The target is a polyketide cyclase from Actinomycetes.

Target sequence: MARRDLVTGATTEVTVTVDLPPERVWDLAVDVTRIGEWSPECVRAGWTSRAGAVPRAGDRFRARNRYPDGFVATVECVVTEAVRPAVFAWVVLDDARDAARPGSLWRYDLRAAGKGTVVTQTFTHGPGLTGLREGAESGLGPEVVAGRLAQLRRNMTVTLRAMAGAAGR

Starting nanobody, numbered sequentially along the chain: QVQLQESGGGLVQAGGSLRLSCKASGISIGNPLMTWYRQAPGKERELVALILPFGLTPTVDSVKGRFTISRDNVQNTVYLEMNNLKPEDTAVYYCNADRRSLGLDYWGQGTQVTVSS

A model of the two together, with the target as the first chain:
């Protein structure tokens, strides 16, 4: 009997505290055009829909990622939830471009904590076809998944700390 | 027309080193999963190392610490650096480019590595 894959549902998250109110932190998090200031992997992103000043579910953006070996990939993203100042969530599409069966799911959850904000960013691998899935299914699956989750957790930590640093100034 | 061409094999003494190259034409090596396999006489082809789009380069246990896969996207070439070679590393080494979303599965012709004791 085929086993459930090692990739669908694979997840990691990072939590930091930021010394700003949730509205200010949320506004930084949703400005995808600034992600290149914080992220070690995503070098730039831009909205491809004609979204207004405030993003909402169904809005789309495109992101360009650069990996440690210099490989560059472009991904299409669809916002799934945007509830200021608490939630910003999106999916990253695979080549099938079905937002109900994405390559990955990403979210920020923000909670007020005194005068500051507790920020959690979560990555979850979706059912879609991705480079991680292809690599894991070619062999060495547990090592491939663990390695990518560790890489993502490091990148997310850097991102959140950079955002927190910019916000505090 | 897609071609993968391996080179750099040869005869080497145990403990020696070789660097294999896989030069691609007609396809960019940045998109597909790039993998080295090997096949020893009388054995099935086995995975050696793969390079993921994220820059992770896992290797099988039998070569861990001795073999390193890498790529140069400008030269469109994938490498396998093999150090501290052992007689059991003797095999034909194949480069593979695979992208299942496009139904792509390309193999090179192979390069012979022979490690004498």
């Amino acid at each position: 009997m085929a086993r459930r894959d090692l990739v669908t549902g694979a997840t990691t998250e990072v939590t930091v505290t930021v010394d700003l109110p949730p509205e200010r932190v949320w506004d930084l998090a949703v400005d995808v055009t600034r992600i290149g200031e914080w992220s070690p992997e995503c070098v730039r992103a831009g909205w491809t829909s004609r979204a207004g000043a405030v993003p909402r579910a169904g809005d789309r953006f495109r992101a360009r990622n650069r990996y440690p070996d210099g490989f560059v990939a472009t991904v299409e993203c669809v916002v799934t939830e945007a509830v200021r100042p608490a939630v910003f969530a999106w999916v990253v599409l695979d080549d099938a471009r079905d937002a109900a069966r994405p390559g990955s799911l990403w979210r920020y959850d923000l909670r007020a904590a005194g005068k500051g904000t507790v920020v959690t960013q979560t990555f979850t691998h979706g059912p879609g076809l991705t480079g991680l899935r292809e690599g894991a299914e070619s062999g060495l699956g547990p090592e491939v998944v663990a390695g990518r989750l560790a890489q993502l957790r490091r990148n997310m930590t850097v991102t959140l700390r950079a955002m927190a640093g910019a916000a505090g100034r | 027309q897609v071609q993968l061409q391996e080179s750099g094999g040869g005869l080497v003494q145990a403990g020696g080193s070789l660097r294999l190259s896989c030069k691609a034409s007609g396809i960019s090596i940045g998109n597909p999963l790039m993998t080295w396999y090997r096949q020893a006489p009388g054995k099935e082809r086995e995975l050696v190392a793969l390079i993921l789009p994220f820059g992770l380069t896992p290797t099988v246990d039998s070569v861990k610490g001795r073999f390193t896969i890498s790529r140069d996207n400008v030269q469109n070439t994938v490498y396998l650096e093999m150090n501290n070679l052992k007689p059991e590393d003797t095999a034909v080494y194949y480069c593979n480019a695979d992208r299942r979303s496009l139904g792509l599965d390309y193999w090179g012709q192979g390069t012979q590595v022979t490690v004498s004791s």

All structures and binding outcomes described here come from computation, and none has been measured.

## Variant 1: G55D/R100N

G55D/R100N is predicted to be very harmful. In the starting design, CDR3 residue R100 lies against target L129 and E134, forms a backbone hydrogen bond with E134 and pairs with E137. Binder G55, in CDR2, has no stable contact. The variant cannot be placed reliably on the target, so its contacts are unknown. Losing a positive charge beside two glutamates is a plausible cost, but either mutation could be responsible. The starting design remains the baseline.

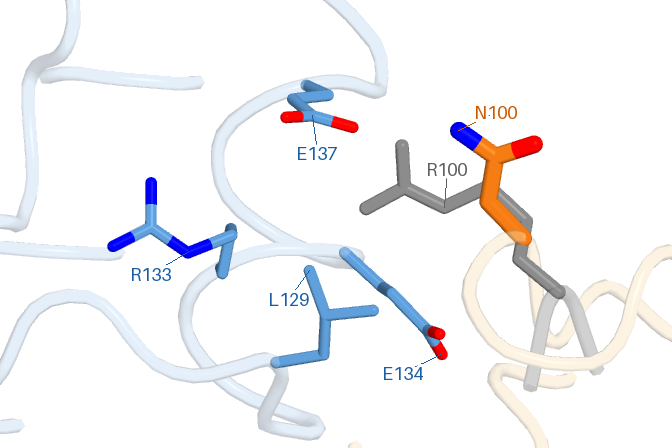
R100N, with the old side chain in gray, the new one in orange and target L129, R133, E134 and E137 in blue. In every panel, a dashed line is a polar contact in that particular model; the description keeps to bonds found in a majority of the models.

## Variant 2: G30E/L52Y

With G30E/L52Y, the modelled interface deteriorates sharply, and neither mutation is kept. In CDR1, E30 rests on target F71, which the glycine only grazed. In CDR2, Y52 retains the leucine's contact with target V144 and adds L132. Binder L50 and S101 also gain contacts, but K64 loses its salt bridge to target E143, and binder R100 loses its contact with target L129 and its backbone hydrogen bond to E134. The larger side chains may shift how the nanobody sits.

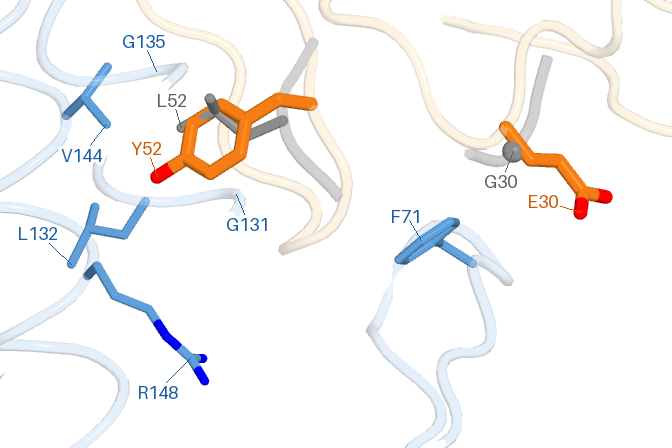
L52Y and G30E, shown with target F71, L132, V144 and R148.

## Variant 3: R100F

Predicted affinity decreases with R100F, so the arginine stays. The phenylalanine still lies against target E134, but the backbone hydrogen bond there, the L129 contact and the E137 salt bridge all disappear. Neighbouring binder S101 also loses its hydrogen bond to target D95. This acidic stretch of helix appears to need a positive charge that bulk cannot replace.

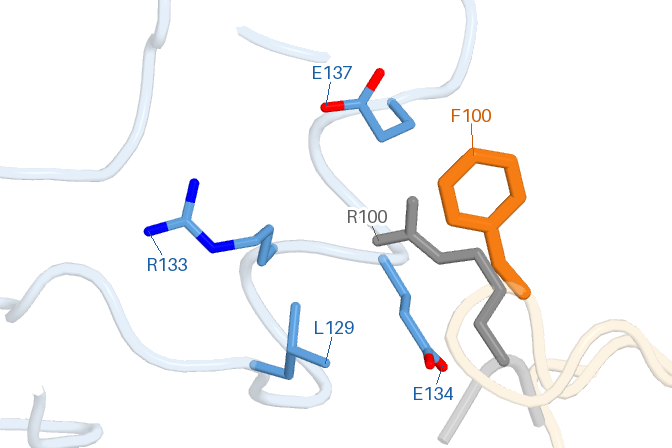
R100F beside target L129, R133, E134 and E137.

## Variant 4: F54D

The F54D variant is expected to be a much weaker binder and is dropped. In CDR2, F54 nestles among target Y67, G131, L132 and R148, with a backbone hydrogen bond to Q151. Aspartate preserves that bond and adds a salt bridge to target R148, yet loses G131 and L132. The ion pair probably cannot repay the lost nonpolar packing and the cost of taking a carboxylate out of water.

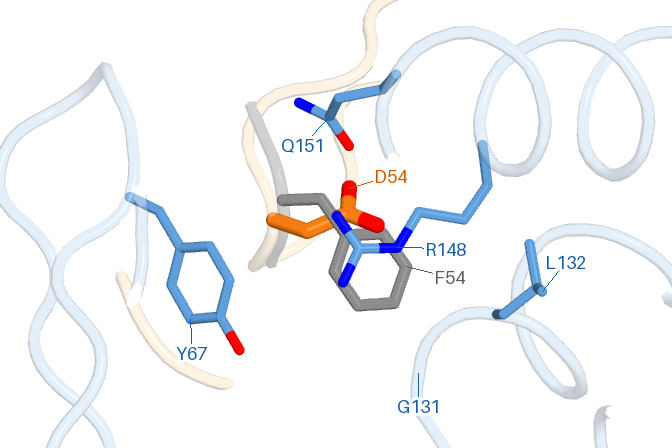
F54D among target Y67, G131, L132, R148 and Q151.

## Variant 5: L50Q/L56K

L50Q/L56K is far inferior by the score, and the baseline stands. Of these CDR2 leucines, L50 skims target G135, G139 and L140, while L56 sits against target G147 and R148. No dependable model of the new complex emerges. Both mutations put polar groups where nonpolar ones lay, and the lysine may be repelled by target R148, but their effects cannot be separated.

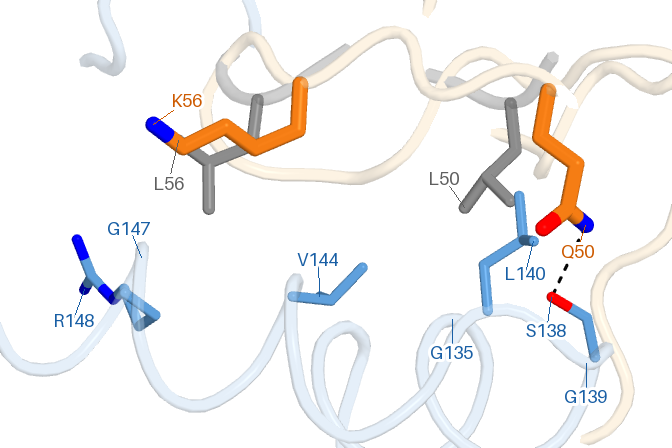
L56K and L50Q, with target G135, G139, L140, V144, G147 and R148.

## Variant 6: D98R

Predicted affinity increases with D98R. The CDR3 aspartate has no lasting contact with the target, whereas arginine reaches target E134. Elsewhere, binder P53 loses contact with target F71. The charge reversal likely suits this acidic region both by removing a negative charge and by supplying a long, positive side chain. D98R enters the baseline.

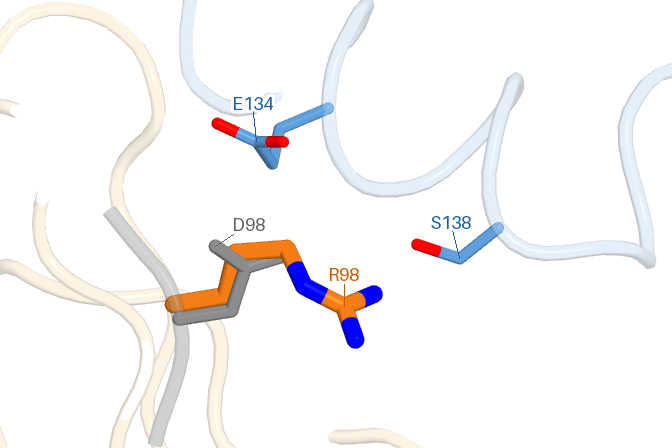
D98R with target E134 and S138.

## Variant 7: L102R

L102R is predicted to be harmless but brings no gain, and it is not kept. The CDR3 leucine only brushes target D95, while arginine lies against it and forms a salt bridge. Binder R99 already pairs with that aspartate, which may leave little for another arginine to add.

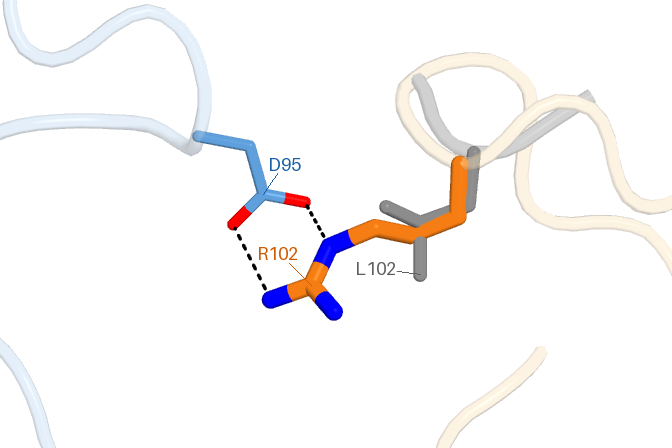
L102R next to target D95.

## Variant 8: N31E/G55A

The modelled interface improves with N31E/G55A. In CDR2, the new methyl group of A55 meets target P68 and D69, where glycine had no consistent contact. In CDR1, E31 largely gives up the asparagine's contact with target F71. Binder R71 and N73 now lean on that ring, although N73 loses a hydrogen bond to the backbone of target D69. Binder L56 also reaches target Q151. Filling a small gap with alanine is a reasonable explanation, but neither mutation is tested alone. Both join D98R in the baseline.

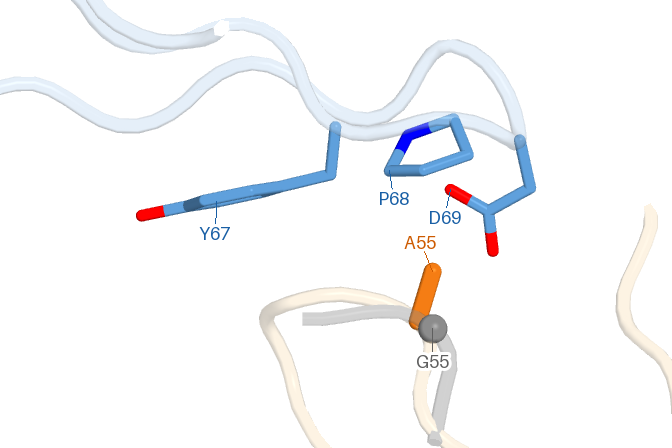
G55A beside target Y67, P68 and D69.

## Variant 9: L56H/R99I

Predicted affinity decreases steeply with L56H/R99I, and the pair is discarded. Binder L56 spans target G147, R148 and Q151, of which histidine retains only G147. In CDR3, I99 gives up the arginine's salt bridge to target D95 for a faint contact with E134. Binder R100 also loses a salt bridge to target E134, and binder N73 leaves target F71. Reduced packing and lost charge pairing could both contribute.

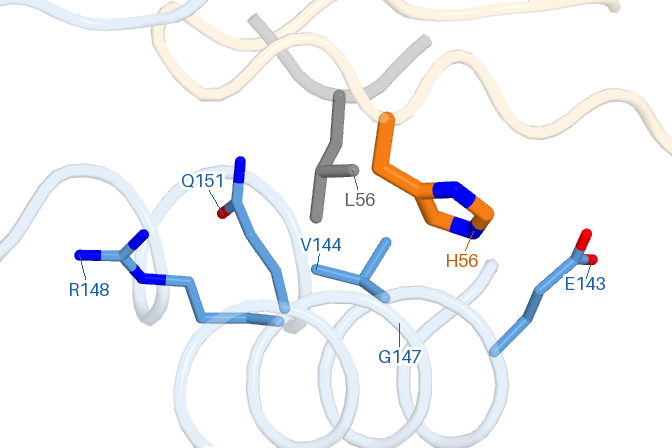
L56H with target E143, V144, G147, R148 and Q151.

## Variant 10: S28T/D105N

S28T/D105N leaves predicted affinity about the same. Neither position 28 in CDR1 nor position 105 in CDR3 holds a contact with the target before or after, which fits the neutral result. Binder E31 settles against target F71 without evident benefit. The baseline is unchanged.

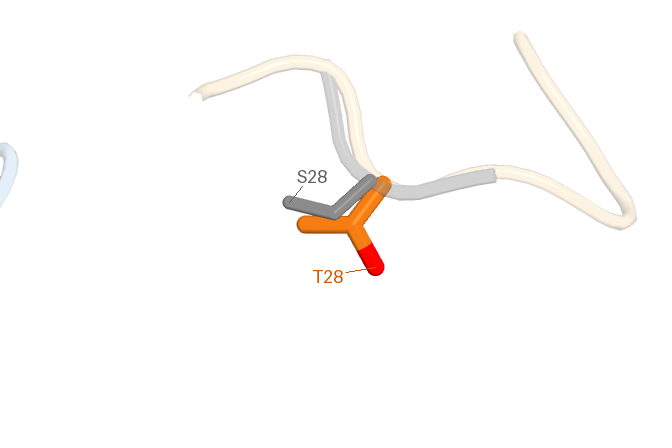
S28T, with no target residue near enough to be drawn.

## Variant 11: L52P/F54Y

By the score, L52P/F54Y is level with the baseline, and it is not adopted. Binder P52 loses the leucine's contact with target V144 and only grazes G131. Binder Y54 keeps the phenylalanine's interactions with target Y67, L132, R148 and Q151 and adds G131. Binder L50 gains target G135 and L140, while binder L56 and R71 lose some packing. Position 54 seems to accept either aromatic ring, and the leucine at 52 looks dispensable.

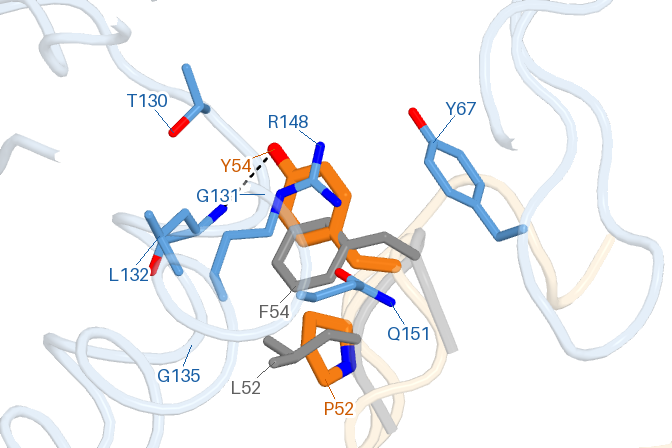
F54Y and L52P, with target Y67, G131, L132, R148 and Q151.

## Variant 12: P53V/R98H

P53V/R98H is expected to bind about as well as the baseline, which is retained. In CDR2, V53 exchanges the proline's contact with target G131 for Y67 and F71. In the current baseline, binder R98 has a salt bridge to target E134 and a hydrogen bond to S138, whereas histidine scarcely reaches E134. Binder L33 and R100 lose interactions with that glutamate too. The valine may offset these losses, or much of the benefit of D98R may come from removing the aspartate.

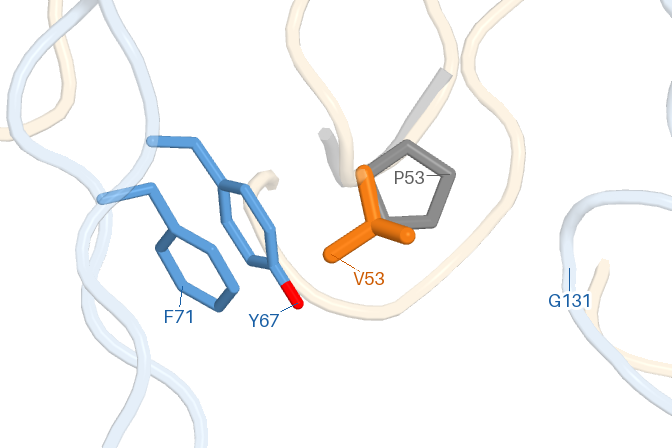
P53V near target Y67, F71 and G131.

## Variant 13: L102R

On the baseline that now includes N31E/G55A, L102R again makes little difference to predicted affinity and is left out. Here the leucine already rests against target D95, and arginine adds a salt bridge. The repeat supports the idea that this aspartate gains little from another partner.

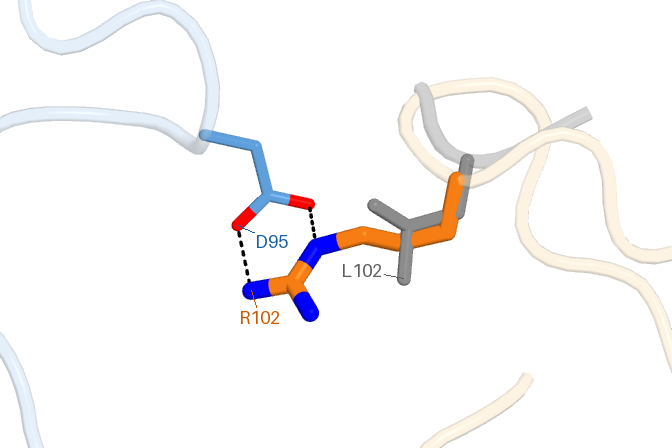
L102R and target D95.

## Variant 14: G30D

G30D is predicted to be harmful, so glycine stays. The aspartate turns a glancing contact with target F71 into a full one, and the contacts alone do not explain the decline. A carboxylate may be a poor partner for the ring, or CDR1 may need glycine's backbone freedom. Either reading also fits G30E/L52Y.

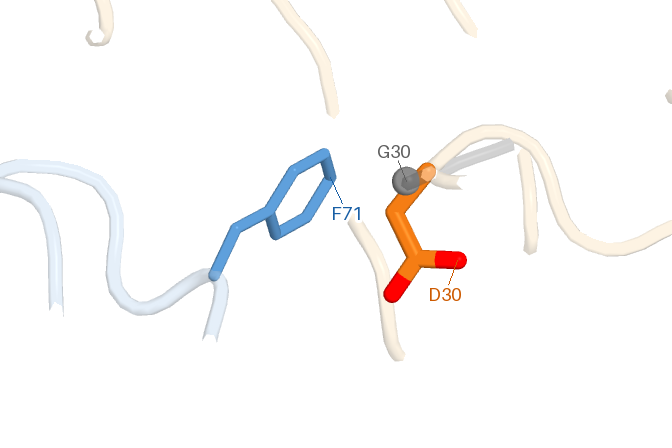
G30D beside target F71.

## Variant 15: E31G/P58V

The modelled interface holds steady with E31G/P58V, and neither mutation is carried forward. Binder position 31 is only marginally in contact with target F71 either way. In CDR2, V58 keeps the proline's contacts with target L140 and E143 and adds V144. Binder P53 and L56 gain packing too, but binder R71 leaves target F71 and binder D61 approaches the like-charged target E143. These gains and costs may cancel.

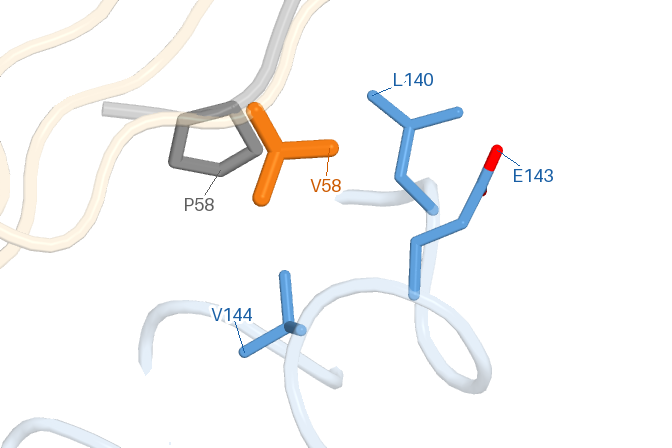
P58V with target L140, E143 and V144.

## Variant 16: I51L

I51L is predicted to be harmless, with no advantage that would change the baseline. At this CDR2 position both side chains make only slight contact with target D69, so the conservative swap probably alters little at the interface.

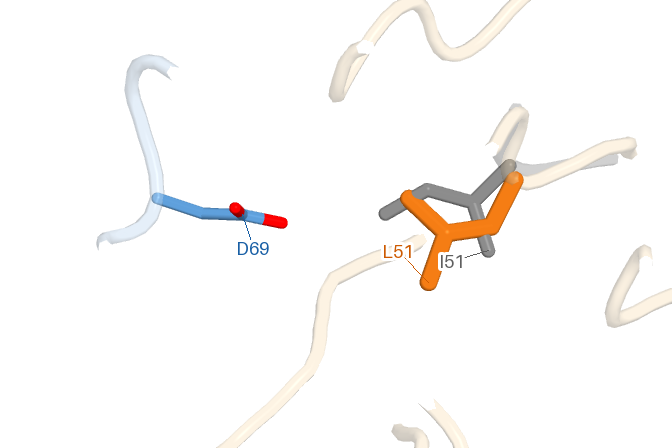
I51L near target D69.

## Variant 17: S28I/L52T

The S28I/L52T variant is expected to be a stronger binder and becomes the baseline. In CDR1, I28 just reaches target F71, where serine had no stable contact. In CDR2, T52 keeps only a trace of the leucine's contact with target V144. The clearer gains lie nearby: binder E31 closes on target F71, and binder L50 on target G135 and L140. A smaller residue at 52 may let its neighbours settle, but the same gains appear with the neutral L52P/F54Y. They therefore do not fully explain the result, and neither mutation can take sole credit.

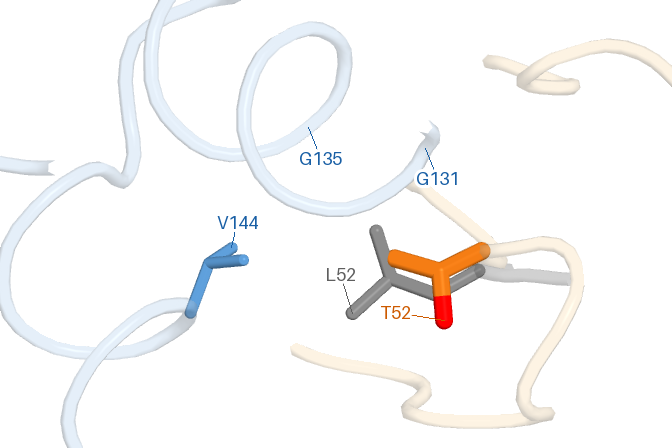
L52T with target G131, G135 and V144.

## The best design and what the predictions favor

The best design carries S28I/N31E/L52T/G55A/D98R. It is far superior to the starting nanobody by the score, and its interface is predicted with confidence.

Final sequence: QVQLQESGGGLVQAGGSLRLSCKASGIIIGEPLMTWYRQAPGKERELVALITPFALTPTVDSVKGRFTISRDNVQNTVYLEMNNLKPEDTAVYYCNARRRSLGLDYWGQGTQVTVSS

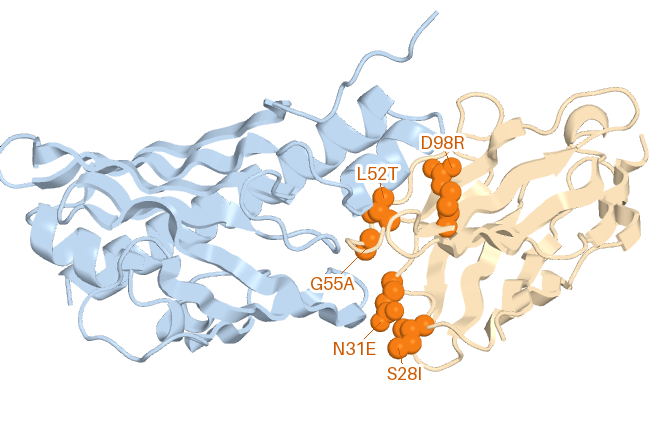
The whole final complex, with the target in pale blue, the binder in pale orange and the side chains that differ from the start as orange spheres.

The predictions favor a largely nonpolar CDR2 built around an aromatic residue at 54, set among target Y67, G131, L132 and R148. Binder L56 covers target V144, G147 and R148, while binder L47, L50 and P58 gather around target L140. Small side chains suit the positions nearby: alanine at 55 against target P68 and D69, and threonine at 52, though each was introduced with a second mutation.

In CDR3, they favor positive charge facing the target's acidic residues. Binder R100 pairs with target E134 and E137, binder R98 engages target E134 and S138, and binder R99 and S101 hold target D95. Single mutations support arginine at 98 and 100, while an extra one at 102 adds nothing evident. Framework K64 and R71 supply further salt bridges, to target E143 and D69 respectively, but were never varied.

The clearest things to avoid are aspartate at binder positions 30, 54 and 98, and giving up the arginine at 100. Tyrosine at 52, aspartate at 55, polar residues at 50 and 56, and isoleucine at 99 are also suspect, although each appears only in a double mutant. An added contact or salt bridge does not by itself raise predicted affinity, so the models favor changes that preserve both the aromatic packing and the existing charge pairs.